# A helical minibinder against Cmr5

The binder covered a mostly helical surface of Cmr5, a bacterial CRISPR type III-B/RAMP module-associated protein. This surface brought together residues from near both ends of the target chain, with aromatic and aliphatic side chains lying among charged ones.

Target sequence: MGDLKNVNLQVAQFALEKVKEVLNYYEKEILKCKEEEREQIEKKQKMLSSKYKTLSKKMTVLIQKNGLIGTLVFILSKVKKEKANELVLQHIINWCEEDCKLDFLRVDKENTNPNEAFIENITKLSNQEYRLVTKEIMNLFGWIKRFTDGMIEGEVQND

Starting binder, 88 residues: SEIERLKAEELRLVMQMARIADKISALQAELDGAEAMYAEAPSDEIDAQIKDIRRQMFKLIMEMDRTFKKLNKVEAQLAKAKAEAANQ

Structure prediction before any mutation:
Amino acid sequence: MGDLKNVNLQVAQFALEKVKEVLNYYEKEILKCKEEEREQIEKKQKMLSSKYKTLSKKMTVLIQKNGLIGTLVFILSKVKKEKANELVLQHIINWCEEDCKLDFLRVDKENTNPNEAFIENITKLSNQEYRLVTKEIMNLFGWIKRFTDGMIEGEVQND
Amino acid sequence: SEIERLKAEELRLVMQMARIADKISALQAELDGAEAMYAEAPSDEIDAQIKDIRRQMFKLIMEMDRTFKKLNKVEAQLAKAKAEAANQ
């Protein structure tokens, strides 16, 4: 833990790093590809960024309407076919691992189904713990929304 | 002392990041409002306003990224200075 006095700056730094990860997800593939492949890979990158932005902007509303568990199950149901859903869930899990207050949500790296184990751990929380975790994840996606709105052109702006 | 100098620089950078974060949050609120207005009554004027707000946000986000890098460097220097002082 550094000497930072503001916990919000820690979550903002994490969020910025994750949005940059999404923006550059296919960067190595683009650098190595043949010229005729470049346009298709760049479209794939743009689609991923746009879907991540759209899902991330919905997160706080989804959690408010459906609760944290319902939202996580919804995201999980699509991770095999939507990279954006996989990344959103991974970013939530990684944030929980970095926050010392949330260490009790840590999943064994050798678990064969870590996404489900994470959600199961959330179902076991006390009401107070559940509200704390919900607040932390809502705060994370507040920052992710800010960064995606500033850094990623979305489909809403195509019109 | 070097530790005192580094702590002062750390505080300065933390306060700078807090100011940048506040500006980004204010722009997000403006963007949400402009997007709601555009959804109800699209216009070129509101579209231009949205684009300008996003440009300002991007500029601030890049400044925040640079400030985080400076702060990480100062924190590493501070940790090293503290470790050296403890070995005396």

Nothing was measured in a laboratory: every structure and every outcome came from computer prediction.

The binder's first helix ran past target L9, W143, K145, R146 and D149. Its second helix covered target F147, G150 and M151 and reached Q13 and K20. Each candidate made a single change to the running best, initially the starting binder, and was compared with it.

## The outer stretches of helix 1

The first candidate carried E10K, reversing the charge of a binder glutamate that had no lasting contact with the target. It was expected to be a weaker binder than the start. The prediction could not place it reliably on Cmr5, so there were no new contacts to explain the loss.

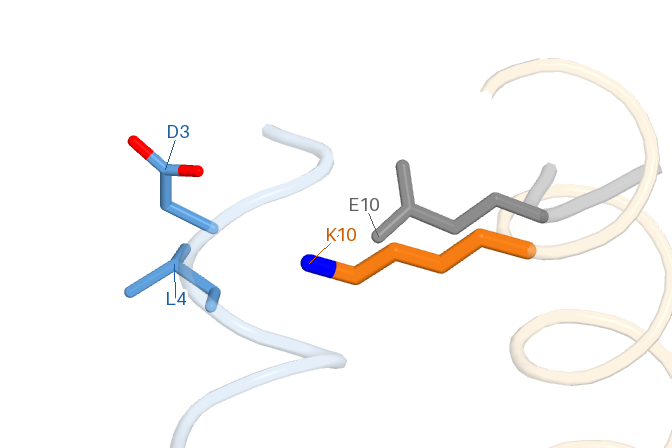
Binder change E10K near target D3 and L4, with the old side chain in gray, the new one in orange and target residues in blue. Here and below, any dashes link polar atoms that lie close in one sampled model; the description keeps to bonds found in a majority of the models.

Farther along the helix, Y38E exchanged a tyrosine, also without a steady partner, for glutamate. Predicted binding was about the same, and the change was not kept. The glutamate found no partner either, although binder V14 came to rest against target L9. Position 38 probably contributed little to the interface.

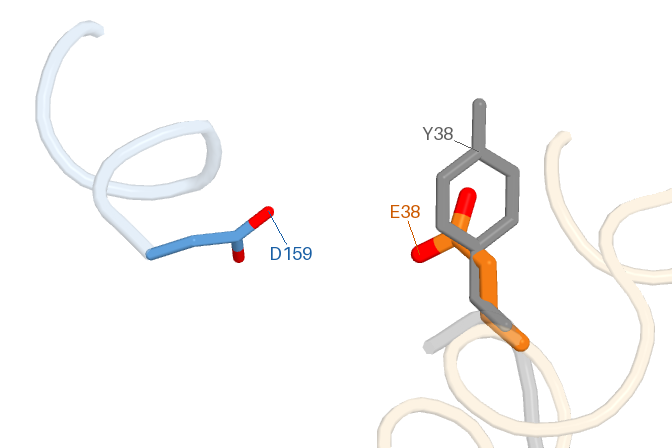
Binder change Y38E, shown with target D159.

## The charged residues around target D149

Binder R54, on helix 2, hydrogen-bonded to the backbone of target D149 and I152 and lay against E153, though it also sat near the positive K53. R54Q replaced it with a shorter, neutral side chain. The expected result was a weaker binder, and no dependable bound arrangement emerged. Arginine's reach and its ability to donate hydrogen bonds to backbone carbonyls probably outweighed any repulsion from the lysine.

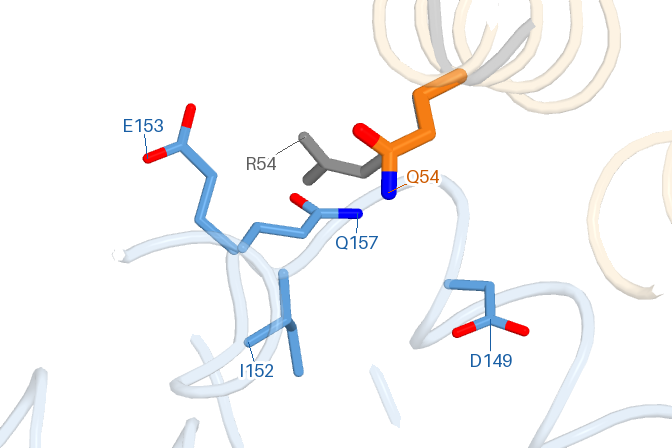
Binder change R54Q, laid onto the earlier design's pose, with target D149, I152, E153 and Q157.

On helix 1, D32K altered an aspartate that formed a salt bridge with target K145 while lying close to the negative D149. This candidate was also expected to bind more weakly, and its position on the target was uncertain. A lysine could have eased the repulsion from D149, but turning the attraction to K145 into a repulsion likely cost more.

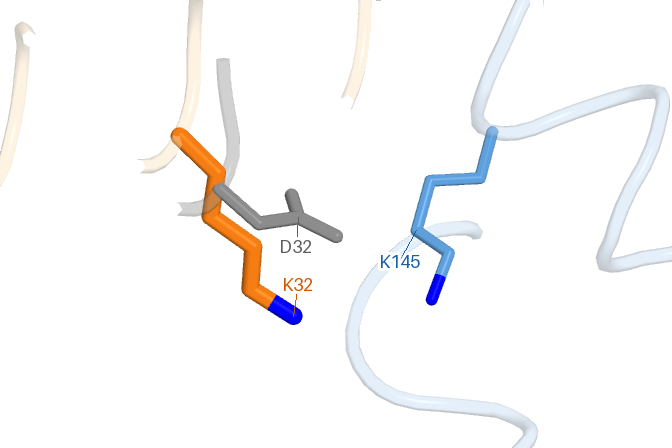
Binder change D32K beside target K145.

## Along helix 2

Binder I61 sat on the nonpolar patch formed by target F147, G150 and M151. I61M kept the side chain hydrophobic but made it longer and unbranched. The prediction pointed to a weaker binder, with no well-defined complex. Shape apparently mattered here: isoleucine may have fitted the shallow surface over the glycine better than a flexible methionine could.

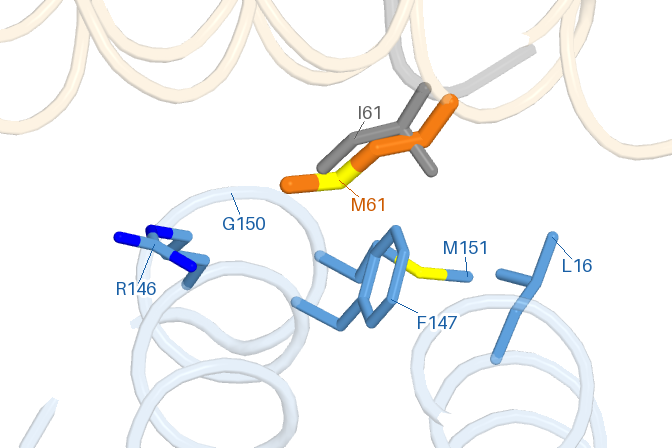
Binder change I61M among target L16, R146, F147, G150 and M151.

One helical turn away, M64Q put an amide in place of the methionine that leaned on target F147. A far weaker binder was expected, and the candidate could not be docked with confidence. Since the two side chains are similar in length, polarity was the likely cause. An amide pressed against a phenyl ring would give up hydrogen bonds to water and receive little in return.

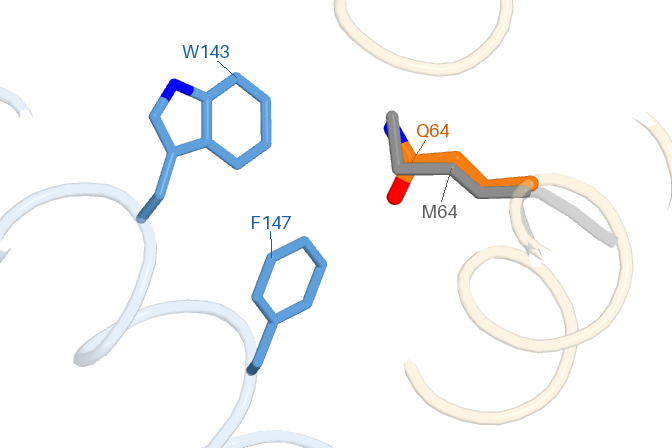
Binder change M64Q, superimposed on the earlier design's pose, with target W143 and F147.

Toward the end of the helix, L78H replaced a leucine that made no consistent contact with Cmr5. This candidate came out as a weaker predicted binder, without a trustworthy placement. Interface contacts did not account for that result. The leucine may instead have helped to stabilize the binder's own helices.

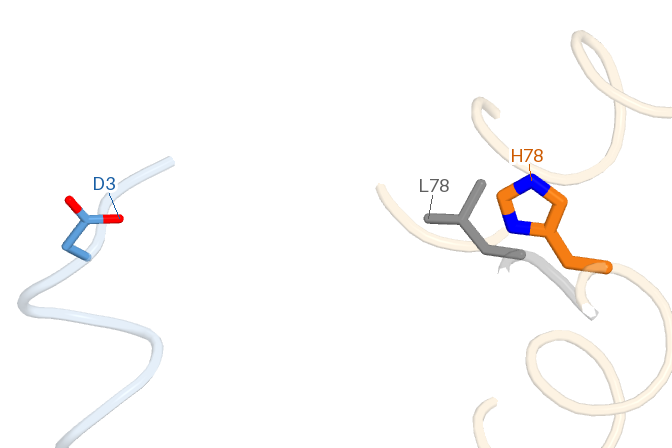
Binder change L78H, shown with target D3.

Binder M57 rested against target R146, and M57W introduced a large, rigid indole there. Binding was expected to be much weaker, and the prediction settled on no convincing arrangement. Tryptophan can stack favorably on arginine, but this site probably lacked room for the ring. The starting design remained the running best.

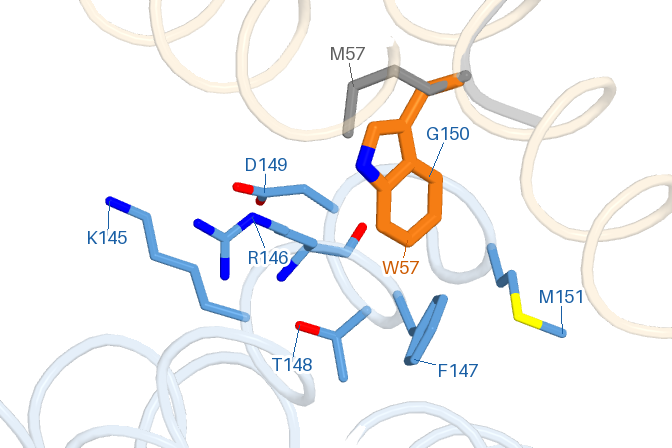
Binder change M57W, laid onto the earlier design's pose, with target residues K145 through M151.

## Helix 1 beside target L9 and W143

Binder A18 only grazed target L9, and A18D gave that position a short, negative side chain. This candidate was expected to be a far stronger binder and became the running best. The aspartate lay against target K5. A carboxylate plausibly suited this polar stretch near the target's N terminus, although no salt bridge was seen and that contact alone hardly explained so large a gain.

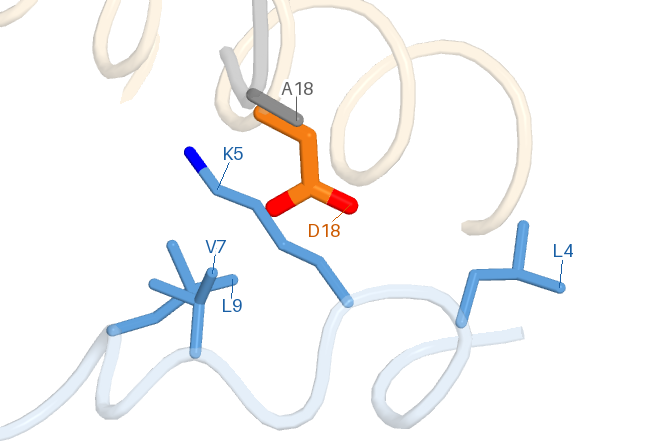
Binder change A18D with target L4, K5, V7 and L9.

Next door, M17L substituted leucine for a methionine that touched target L9. The outcome was a stronger predicted binder, so L17 was carried forward along with D18. Leucine kept the contact with L9, while binder D18 gained a hydrogen bond to target N6 and binder D65 packed against target K20. Contacts were lost between binder F58 and target M151, and between binder M64 and target W143. The less flexible leucine may have seated the whole binder a little differently, with a net benefit.

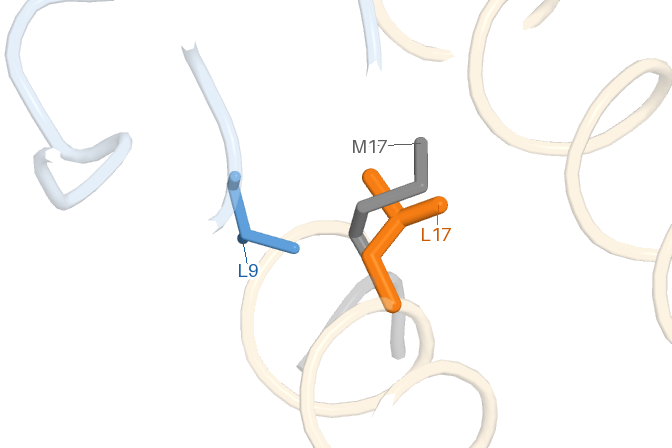
Binder change M17L beside target L9.

A21Q lengthened the small binder alanine that sat against target W143. Compared with the running best, it was expected to bind more weakly. The glutamine touched both W143 and L9, and binder V14 and F68 also reached target L9. Added contact was therefore no guarantee of improvement, perhaps because a polar amide was poorly suited to lying between nonpolar side chains.

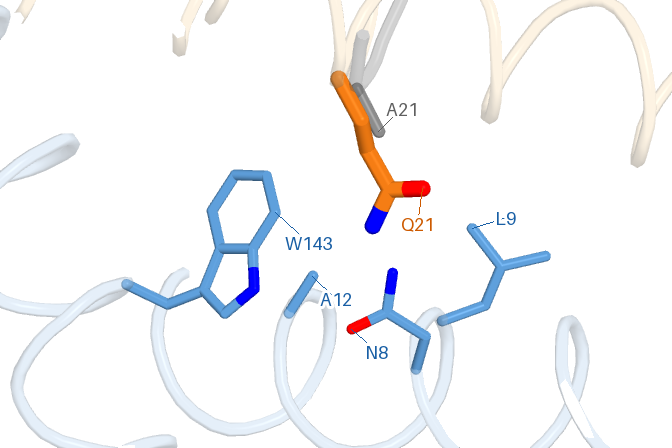
Binder change A21Q among target N8, L9, A12 and W143.

A turn farther on, binder I24 lay along target R146, and I24H exchanged it for histidine. A much weaker binder was predicted, with no reliable fit to the target. Isoleucine probably covered the hydrocarbon portion of the arginine, a role that a flat, polar ring would fill poorly.

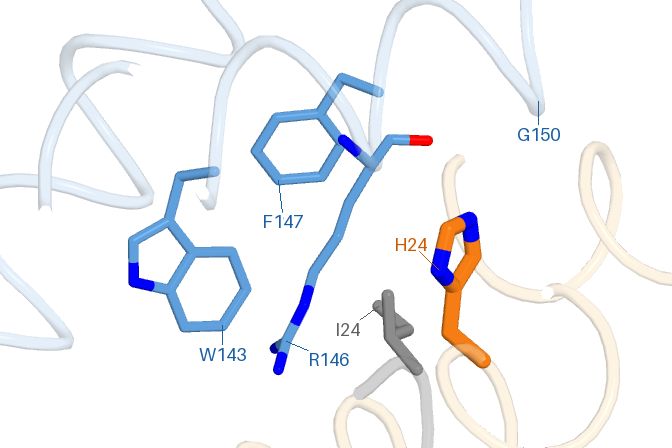
Binder change I24H with target W143, R146, F147 and G150.

## Facing the target's N terminus

In the running best, binder E10 now touched target L4, and E10L made this position hydrophobic. The candidate was expected to be a weaker binder. Its leucine met target M1 instead of L4. Both lysine and leucine had now fared worse than glutamate, which suggested that the negative charge was useful, although no charged partner on the target was evident.

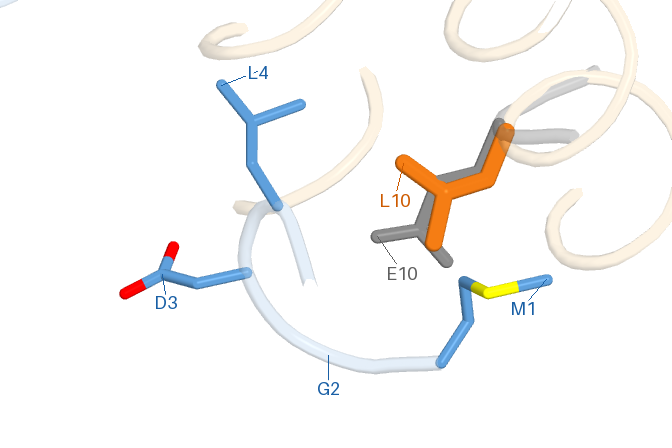
Binder change E10L near target M1, G2, D3 and L4.

D18L removed the binder aspartate that hydrogen-bonded to target N6. Predicted binding weakened, and D18 stayed. The leucine lay against target L9, with no bond to N6. Aspartate had thus outperformed both a small and a large nonpolar residue, so position 18 seemed better used for a polar interaction than for further covering L9.

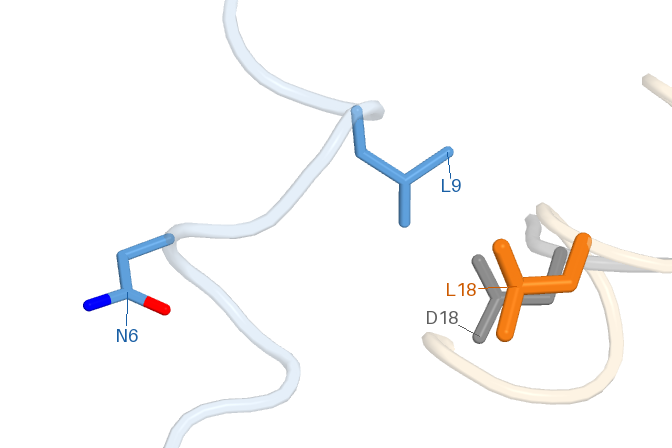
Binder change D18L with target N6 and L9.

## The polar flanks of the interface

On helix 2, binder K69 stood close to another positive residue, target K20. K69R changed the shape of the side chain while keeping its charge. The candidate was expected to bind about as well as the running best and was not adopted. Arginine remained near K20, so any repulsion presumably persisted.

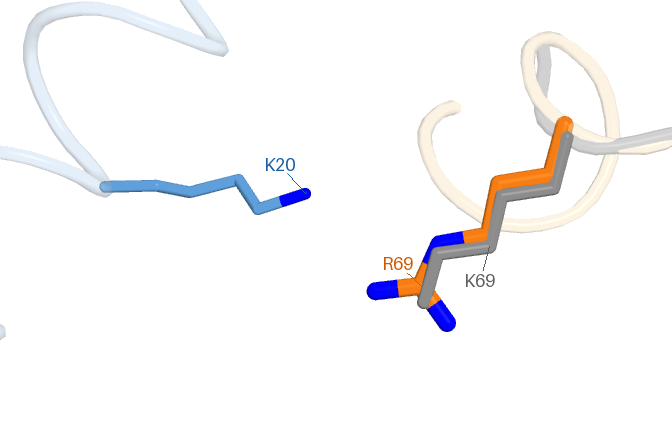
Binder change K69R beside target K20.

On helix 1, binder Q28 lay against target K145 and R146 and hydrogen-bonded to D149. Q28S shortened it to serine. This was expected to be a stronger binder, and it became the running best. Serine hydrogen-bonded to both K145 and D149 while still touching R146. Binder M57 shifted from target R146 to D149, and binder S25 lost its hydrogen bond to R146. A hydroxyl can both donate and accept hydrogen bonds, which probably let this compact residue link the oppositely charged target side chains.

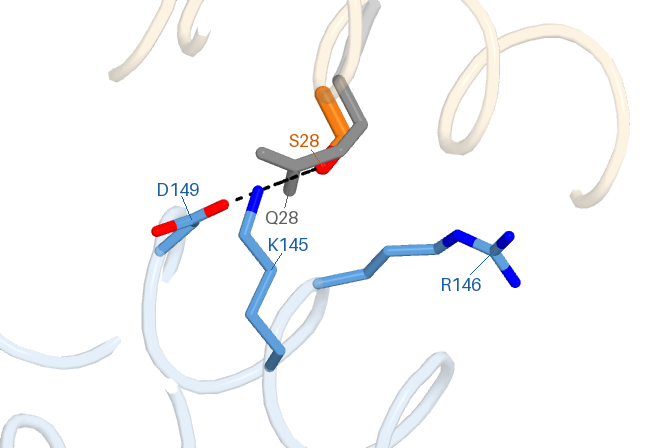
Binder change Q28S with target K145, R146 and D149.

## The interface as a whole

The best design overall combined M17L, A18D and Q28S. It was expected to be a far stronger binder than the start, and its interface was predicted with confidence.

Final sequence: SEIERLKAEELRLVMQLDRIADKISALSAELDGAEAMYAEAPSDEIDAQIKDIRRQMFKLIMEMDRTFKKLNKVEAQLAKAKAEAANQ

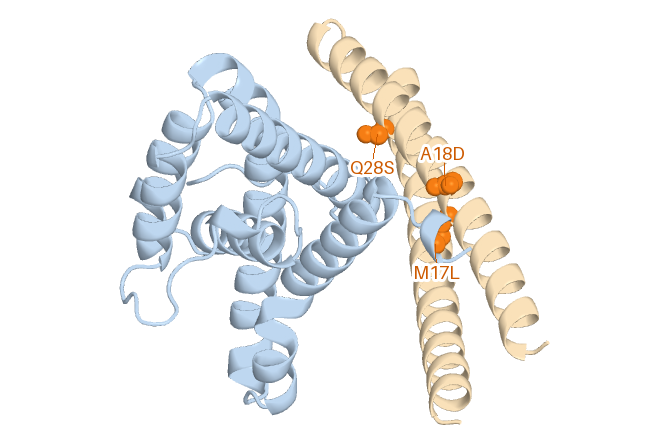
The whole final complex, with the target in pale blue, the binder in pale orange and the side chains changed by M17L, A18D and Q28S as orange spheres.

The predictions favored a closely fitted nonpolar center. On helix 1, this meant leucine at binder position 17 against target L9 and a small alanine at 21 against W143. Isoleucine was preferred to histidine at 24, although it had no steady contact in the final complex. On helix 2, it meant branched I61 over target F147, G150 and M151, nonpolar M64 on F147, and flexible M57 beside D149.

Around that center, they favored well-matched polar side chains: aspartate at binder position 18 for target N6, serine at 28 for K145 and D149, an acid at 32 for K145, and arginine at 54 for the backbone of D149 and I152. In the final model, binder E35 and D65 also formed salt bridges with target K57 and K20, respectively, and binder F68 covered target A12, Q13 and L16, but these positions were never varied.

The predictions disfavored polar replacements at binder positions 21, 24 and 64, a bulky ring at 57, methionine at 61, nonpolar residues at 18, a positive charge at 32 and glutamine at 54. They also favored keeping E10 and L78, even though neither steadily touched the target in the final complex.